# Changing a nanobody against a bacterial PD(D/E)XK endonuclease domain-containing protein

The target, possibly one domain of the full protein: MIERANAFNTGIASEYLVLHKLYRLGLEAHLSQGNKKSIDIRVVLNDQKTLSIDVKSVRGYSSLIVNNVIARDNHFIVFVVYNNKFDEVGVIPEIFIVPSQDVVTLLTDFSGQKRIMKGKILDYKDKWEILRG

The starting nanobody: EVQLLESGGGEVQPGGSLRLSCAASGFTSSYYRMSWYRQAPGKQREWVSVINPDGGTAYAESVKGRFTISRDNAKNTLYLQMSSLRAEDTAVYYCAKRDFLSRGPPEVYWGQGTLVTVKP

A model of the two together, with the target as the first chain:
Amino acid sequence: MIERANAFNTGIASEYLVLHKLYRLGLEAHLSQGNKKSIDIRVVLNDQKTLSIDVKSVRGYSSLIVNNVIARDNHFIVFVVYNNKFDEVGVIPEIFIVPSQDVVTLLTDFSGQKRIMKGKILDYKDKWEILRG
Amino acid sequence: EVQLLESGGGEVQPGGSLRLSCAASGFTSSYYRMSWYRQAPGKQREWVSVINPDGGTAYAESVKGRFTISRDNAKNTLYLQMSSLRAEDTAVYYCAKRDFLSRGPPEVYWGQGTLVTVKP
């Protein structure tokens, strides 16, 4: 269906955008392959520390569906919001880097579907440094 | 000056209970996301629980149902009520404040920790 194809393309584009940013920040990062549960990117900080990142994205403005997130150490959700400008390839989307522990406290339940509202995560915009410590 | 002082640790038998306190000074703790962490000997520090300014809470899976985070705004104090304690809960427990500043990395402030020992 057109809606499923759009969600797939948005997700793929967002994963590569996040990976791009990580490399530009000097971080060793790898995309996950296969059926890994809610882990899209693994970041290697040193020989003894790795992080996991799940990328959630939306073409619109204000909320993202966030199902099945479990709060744990060294696991982050990165939200990518296109503000209805996904098709404008020169426009940089908004990116929010949020610890999974914080995400689970910020969810709003809409008839059994859990969402995070952009207004709840504004403090996390472009906070890439949170990955280092 | 931000200071965090944990207390309430001690020795307890399996199945027992303890309440940890974290006295905050130099800031109003109810305005911030406050957390408990713990570190067992030879292990990395791990997250235990968080409470946000509007009262929302979350827990690590290993403590869910047994531990309760709360705070007393009048006393500027964070609590961790621990029950059904197990040997694997033995650790130094720390409270933490994370502050998102307009520039630079987020600042994290730690207390000195309080030791909880659950006898085998």

The site combined helical target residues, including Gln101, Asp102, Thr105, Tyr124 and Ile130, with loop residues such as Ala71, Asp73 and Lys127. All three of the nanobody's binding loops, CDR1 to CDR3, reached it, while its framework Trp47 rested against target Ala71 and Gln101.

All structures and outcomes here were computed, not measured. Numbering runs sequentially along each chain. Each candidate carried changes to the binder and was compared with its parent, the best design so far.

## p.Arg33Lys/p.Leu101Tyr

Binder Arg33, in CDR1, formed a salt bridge with target Asp102 and hydrogen bonds to Thr105 and Tyr124. CDR3's Leu101 made a backbone hydrogen bond with target Lys127. Changing them to lysine and tyrosine was predicted to be deleterious. No reliable pose emerged. Lysine keeps the charge but may not have reproduced arginine's hydrogen bonds, and the tyrosine could also have been responsible.

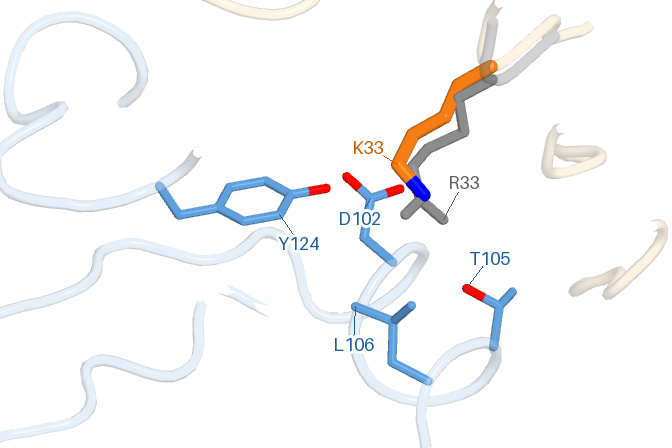
The p.Arg33Lys change, old side chain in gray and new in orange, with target Asp102, Thr105 and Tyr124 in blue. Throughout, dashed lines are the polar contacts of just the one model drawn; the discussion ignores those that don't recur across predictions.

## p.Arg33Pro/p.Phe100Tyr

Arg33 became proline, and CDR3's Phe100, which lay against target Tyr124 and Ile130, became tyrosine. The predicted effect was deleterious, and the binder could not be placed with confidence. Proline cannot form the salt bridge and restricts the backbone, either of which may have mattered.

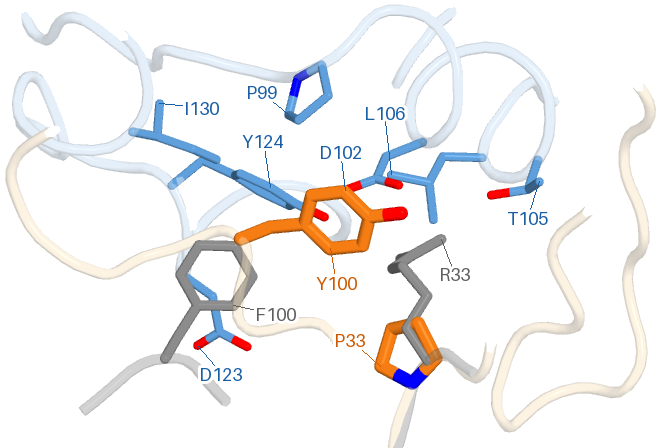
Both changes, p.Arg33Pro/p.Phe100Tyr, overlaid on the parent's pose near target Asp102, Tyr124 and Ile130.

## p.Arg33Val/p.Pro105His

Valine replaced Arg33, while histidine replaced CDR3's Pro105, which leaned on target Glu129. This pair was also predicted to be deleterious. Its placement was uncertain, perhaps because it gave up both arginine's polar contacts and proline's stiffening of the loop.

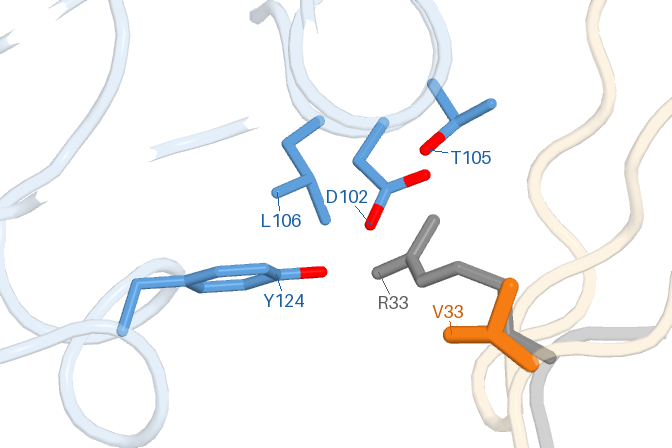
The p.Arg33Val change beside target Asp102, Thr105 and Tyr124.

## p.Asn52Asp/p.Arg98Lys

CDR2's Asn52 hydrogen-bonded to the backbone of target Thr105, and CDR3's Arg98 grazed target Pro99, Asp102 and Ile130. Substituting aspartate and lysine came out as deleterious in the prediction, with no dependable pose. Aspartate lacks asparagine's hydrogen-bond donor, a plausible cause that could not be separated from the loss of arginine.

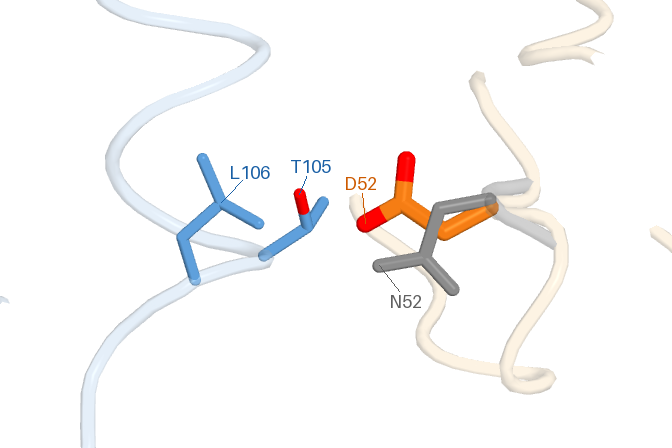
The p.Asn52Asp change on the parent's pose, with target Thr105 and Leu106.

## p.Ser29Phe/p.Leu101Ser

CDR1's Ser29, which had no stable target contact, became phenylalanine. Binder Leu101, the backbone partner of target Lys127, became serine. Together they were predicted to be beneficial, and this candidate became the parent.

Phe29 made no lasting contact either, and Ser101 only brushed target Asp123. Binder Phe100 gained packing against target Pro99, while binder Pro106 lost its packing against target Ile130. CDR3 may have settled differently, but the changed residues' own contacts did not explain the gain.

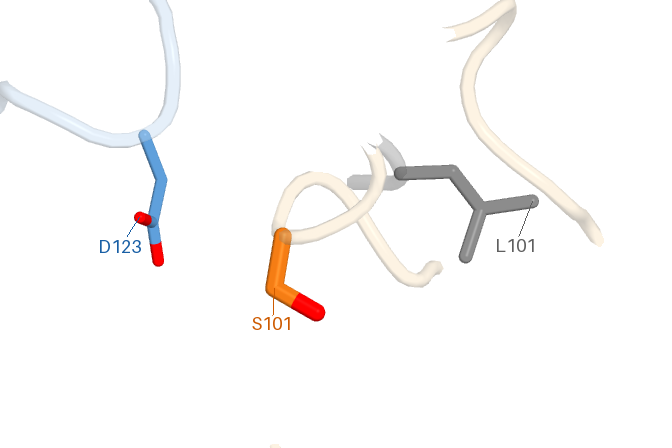
The p.Leu101Ser change near target Asp123, with the old binder laid onto the new pose.

## p.Arg33Ser/p.Arg98Ala

In the new parent, Arg33 lay against target Asp102 and hydrogen-bonded to Tyr124, while binder Arg98 skimmed target Pro99 and Ile130. Shortening them to serine and alanine was predicted to be strongly deleterious. The model found no convincing arrangement, possibly because the acidic target Asp102 was left without a partner.

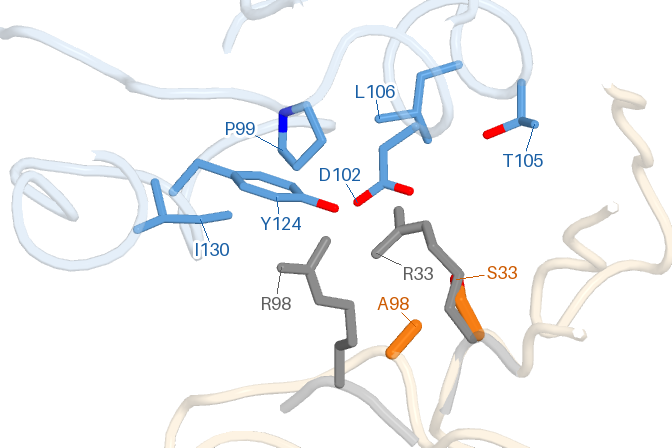
The p.Arg33Ser/p.Arg98Ala changes on the parent's pose, with target Pro99, Asp102, Tyr124 and Ile130.

## p.Arg33Asp/p.Phe100Tyr/p.Arg103Asp

Aspartates replaced Arg33 and CDR3's Arg103, which lightly touched target Lys127. Tyrosine replaced binder Phe100, then nestled among target Pro99, Asp123, Tyr124 and Ile130. The prediction was strongly deleterious, leaving the pose unresolved. Repulsion between binder Asp33 and target Asp102 was one likely contributor.

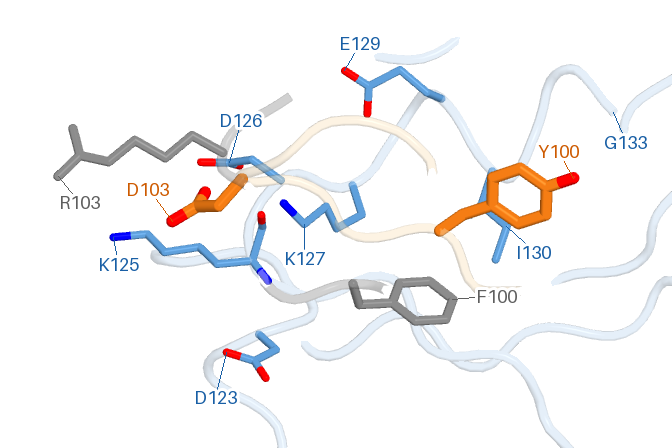
The p.Phe100Tyr/p.Arg103Asp changes on the parent's pose, with target Asp123, Lys127 and Ile130.

## p.Arg33Tyr/p.Ser102Arg/p.Val108Ile

Arg33, still beside target Asp102 and Tyr124, became tyrosine. In CDR3, arginine replaced Ser102, which made a backbone hydrogen bond with target Lys127, and isoleucine replaced Val108, which had no consistent contact. The trio was predicted to be beneficial and was carried forward.

Tyr33 lay against target Asp102, Arg102 kept the backbone bond, and Ile108 remained without a regular partner. Binder Ala58, Glu61 and Pro106 gained packing against target Val104, Ile70 and Ile130, respectively, while binder Pro105 loosened from target Glu129. The broader fit may have helped, though no single change could take the credit.

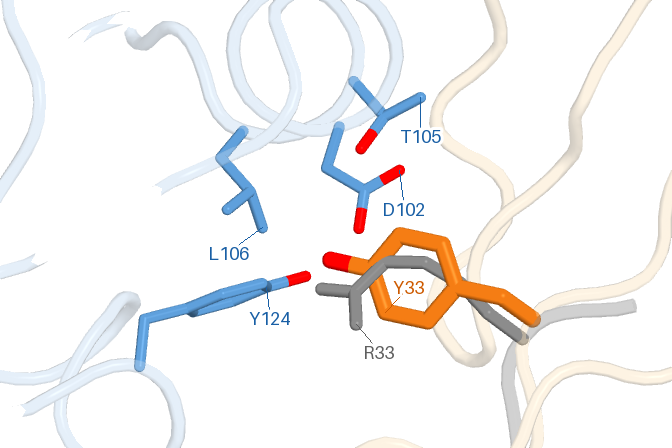
The p.Arg33Tyr change with target Asp102, Thr105 and Tyr124.

## p.Tyr33Arg/p.Val50Gln

Binder Tyr33, resting on target Asp102, reverted to arginine, and CDR2's Val50, resting on target Gln101, became glutamine. A strongly deleterious effect was predicted, without a trustworthy pose. Since earlier parents had accommodated Arg33, suspicion fell partly on the longer, polar side chain at position 50.

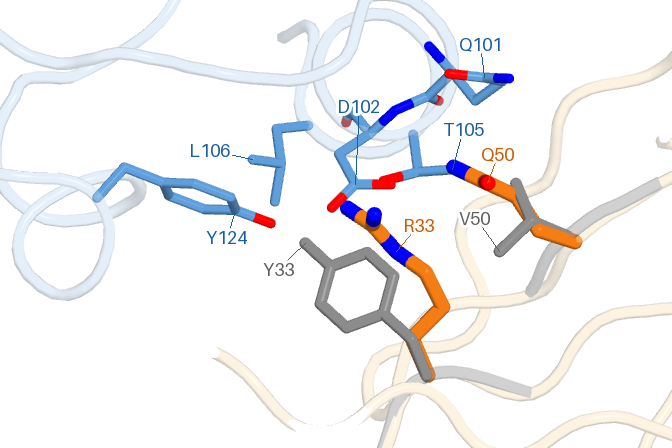
The p.Tyr33Arg/p.Val50Gln changes on the parent's pose, with target Gln101, Asp102 and Tyr124.

## p.Gly56Met/p.Arg98Tyr/p.Gly104Glu

Binder Arg98 by now formed a salt bridge with target Asp102. CDR2's Gly56 grazed target Thr105, and CDR3's Gly104 grazed target Lys127 and Glu129. Replacing all three was predicted to be strongly deleterious. No clear binding mode remained. Tyrosine cannot supply the bridge's charge, and larger residues in place of the glycines may have added crowding.

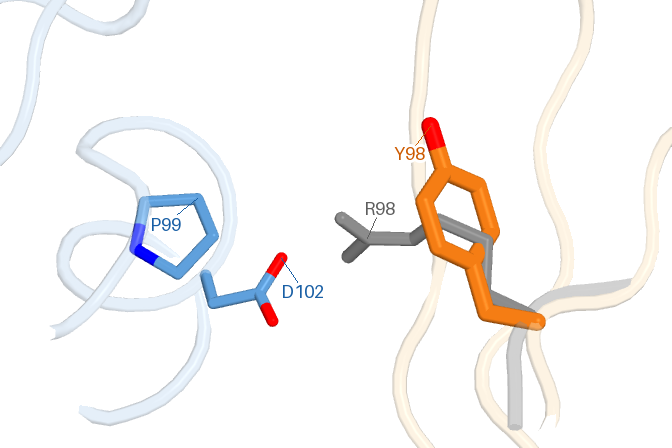
The p.Arg98Tyr change on the parent's pose, beside target Pro99 and Asp102.

## p.Tyr33Leu/p.Arg102Asn

Leucine replaced binder Tyr33, next to target Asp102, and asparagine replaced binder Arg102, the backbone partner of target Lys127. The candidate was predicted to be deleterious.

Both new residues kept those contacts, and CDR3 gained packing against target Asp123, Lys127 and Glu129. However, binder Asn52 lost a hydrogen bond to target Thr105, and packing against target Ile70 disappeared, as did that between binder Pro106 and target Ile130. These losses may have outweighed the gains.

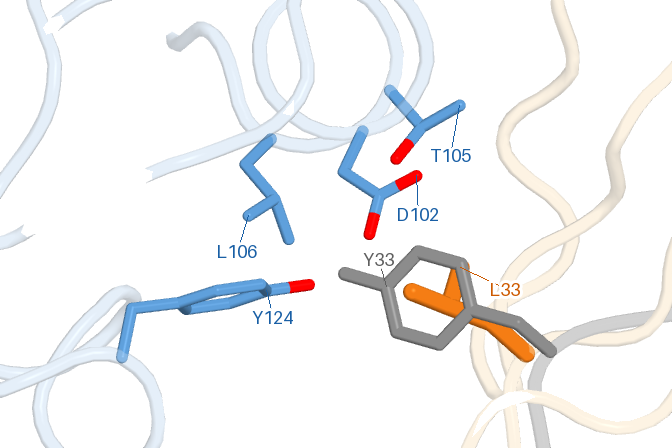
The p.Tyr33Leu change with target Asp102, Thr105 and Tyr124.

## p.Tyr33Ser/p.Phe100Tyr

Binder Tyr33 gave way to serine, while binder Phe100, seated against target Pro99, Tyr124 and Ile130, acquired a hydroxyl as tyrosine. Prediction marked the pair as deleterious. Ser33 held no stable contact, and Tyr100 kept target Tyr124 and Ile130 but lost Pro99. Reduced packing at either position could have accounted for the result.

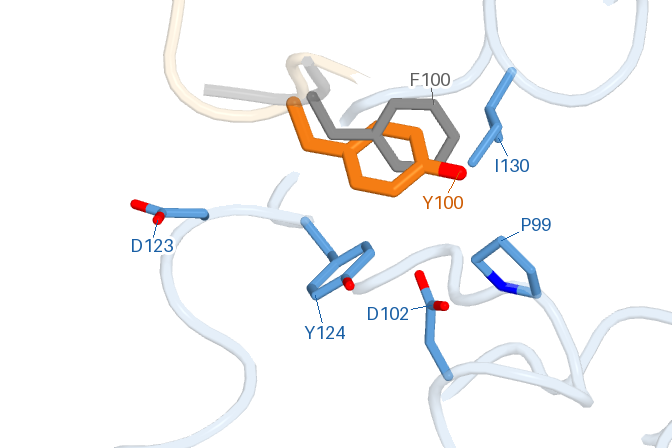
The p.Phe100Tyr change among target Pro99, Tyr124 and Ile130.

## p.Tyr33Trp/p.Pro105Lys/p.Pro106Asn

Tyr33 became tryptophan, and two CDR3 prolines were replaced: Pro105, which brushed target Glu129, and Pro106, which sat against target Glu129 and Ile130. The combination was predicted to be deleterious.

Trp33 reached target Thr105 and Leu106 as well as Asp102, but binder Lys105 found no steady partner and Asn106 retained only target Ile130. A loop loosened by losing its prolines may have cost more than the larger ring offered.

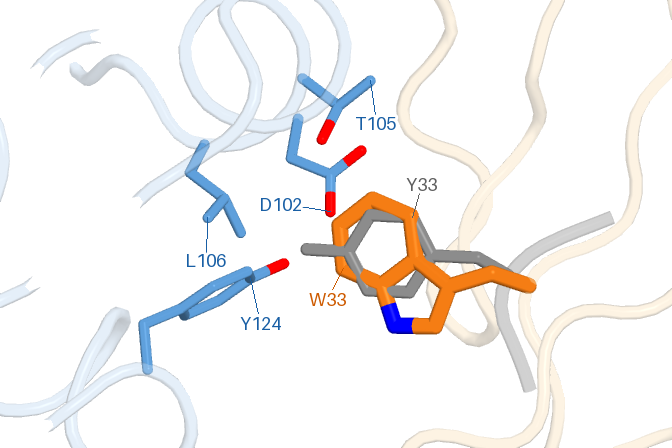
The p.Tyr33Trp change with target Asp102, Thr105 and Leu106.

## p.Asn52Met/p.Pro106His

Binder Asn52 lay against target Thr105, hydrogen-bonding to both its backbone and side chain. It became methionine, while histidine replaced binder Pro106 beside target Glu129 and Ile130. These changes were predicted to be strongly deleterious, and the complex could not be modelled reliably. Methionine cannot reproduce the amide's bonds, and histidine may have fitted poorly in proline's place.

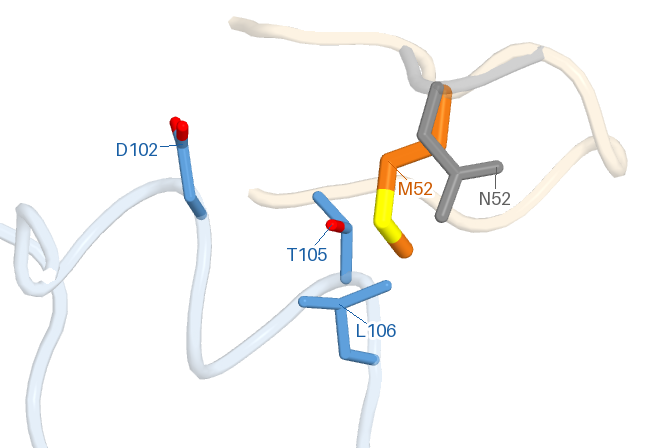
The p.Asn52Met change on the parent's pose, near target Asp102, Thr105 and Leu106.

## p.Arg103Asp/p.Gly104Ser

In CDR3, Arg103 and Gly104 both skimmed target Lys127, and the glycine also grazed target Glu129. Changing them to aspartate and serine was predicted to be beneficial, and both changes were kept.

Asp103 touched target Lys127 only lightly, and Ser104 had no persistent contact, so the contacts explained little. A negative charge near that lysine may have helped. The same aspartate had appeared in a strongly deleterious candidate, where the accompanying changes could have masked any benefit.

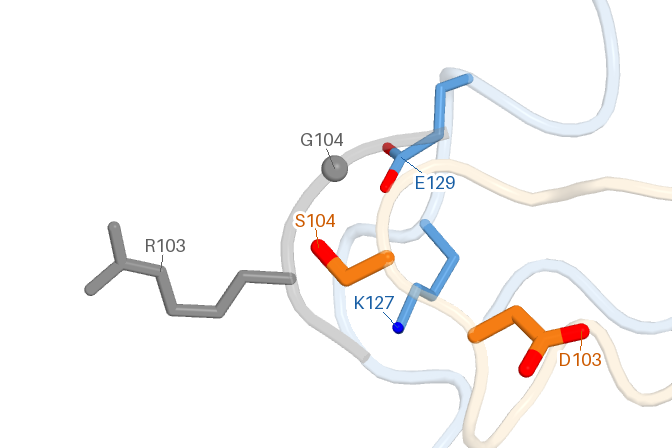
The p.Arg103Asp/p.Gly104Ser changes near target Lys127 and Glu129.

## The final design

That last candidate was the best overall, with a confidently modelled interface and a large predicted improvement over the start. It carried p.Ser29Phe/p.Arg33Tyr/p.Leu101Ser/p.Ser102Arg/p.Arg103Asp/p.Gly104Ser/p.Val108Ile.

Its sequence: EVQLLESGGGEVQPGGSLRLSCAASGFTFSYYYMSWYRQAPGKQREWVSVINPDGGTAYAESVKGRFTISRDNAKNTLYLQMSSLRAEDTAVYYCAKRDFSRDSPPEIYWGQGTLVTVKP

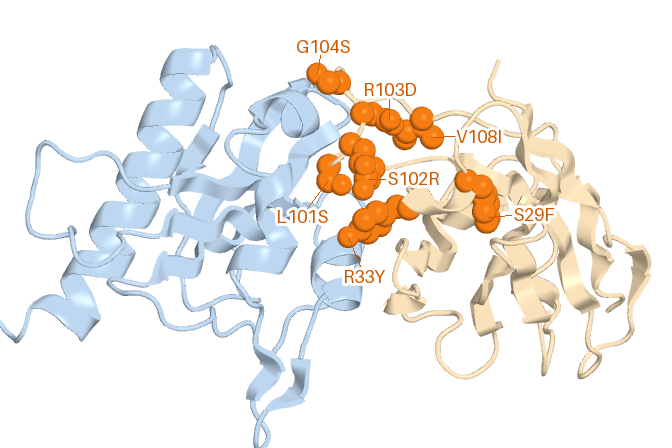
The final complex, with the target in pale blue, the binder in pale orange and side chains that differ from the start as orange spheres.

## What this target wants from a binder

Because changes always came in groups, preferences at single positions remain inferences. Around target Asp102, the predictions favored a tyrosine at binder position 33, which in the final design also hydrogen-bonded to target Tyr124, and an arginine at 98 for the salt bridge. They favored the amide of binder Asn52 against target Thr105, with the small, nonpolar binder residues Val50 and Ala58 against target Gln101 and Val104.

In CDR3, they favored Phe100's nonpolar ring against target Pro99 and Ile130, a small Ser101 beside target Asp123 and Tyr124, and a rigid Pro106 against target Glu129 and Ile130. Framework Trp47 and Glu61 covered the target loop from Ile70 to Asp73.

The predictions argued against removing Asn52, Arg98 or Pro106 from the binder, putting glutamine at 50, adding a hydroxyl to Phe100, or placing a small or acidic residue at 33. Simply adding bulk at 33 was no guarantee of improvement either, whereas binder positions 101 to 104 offered more room for change.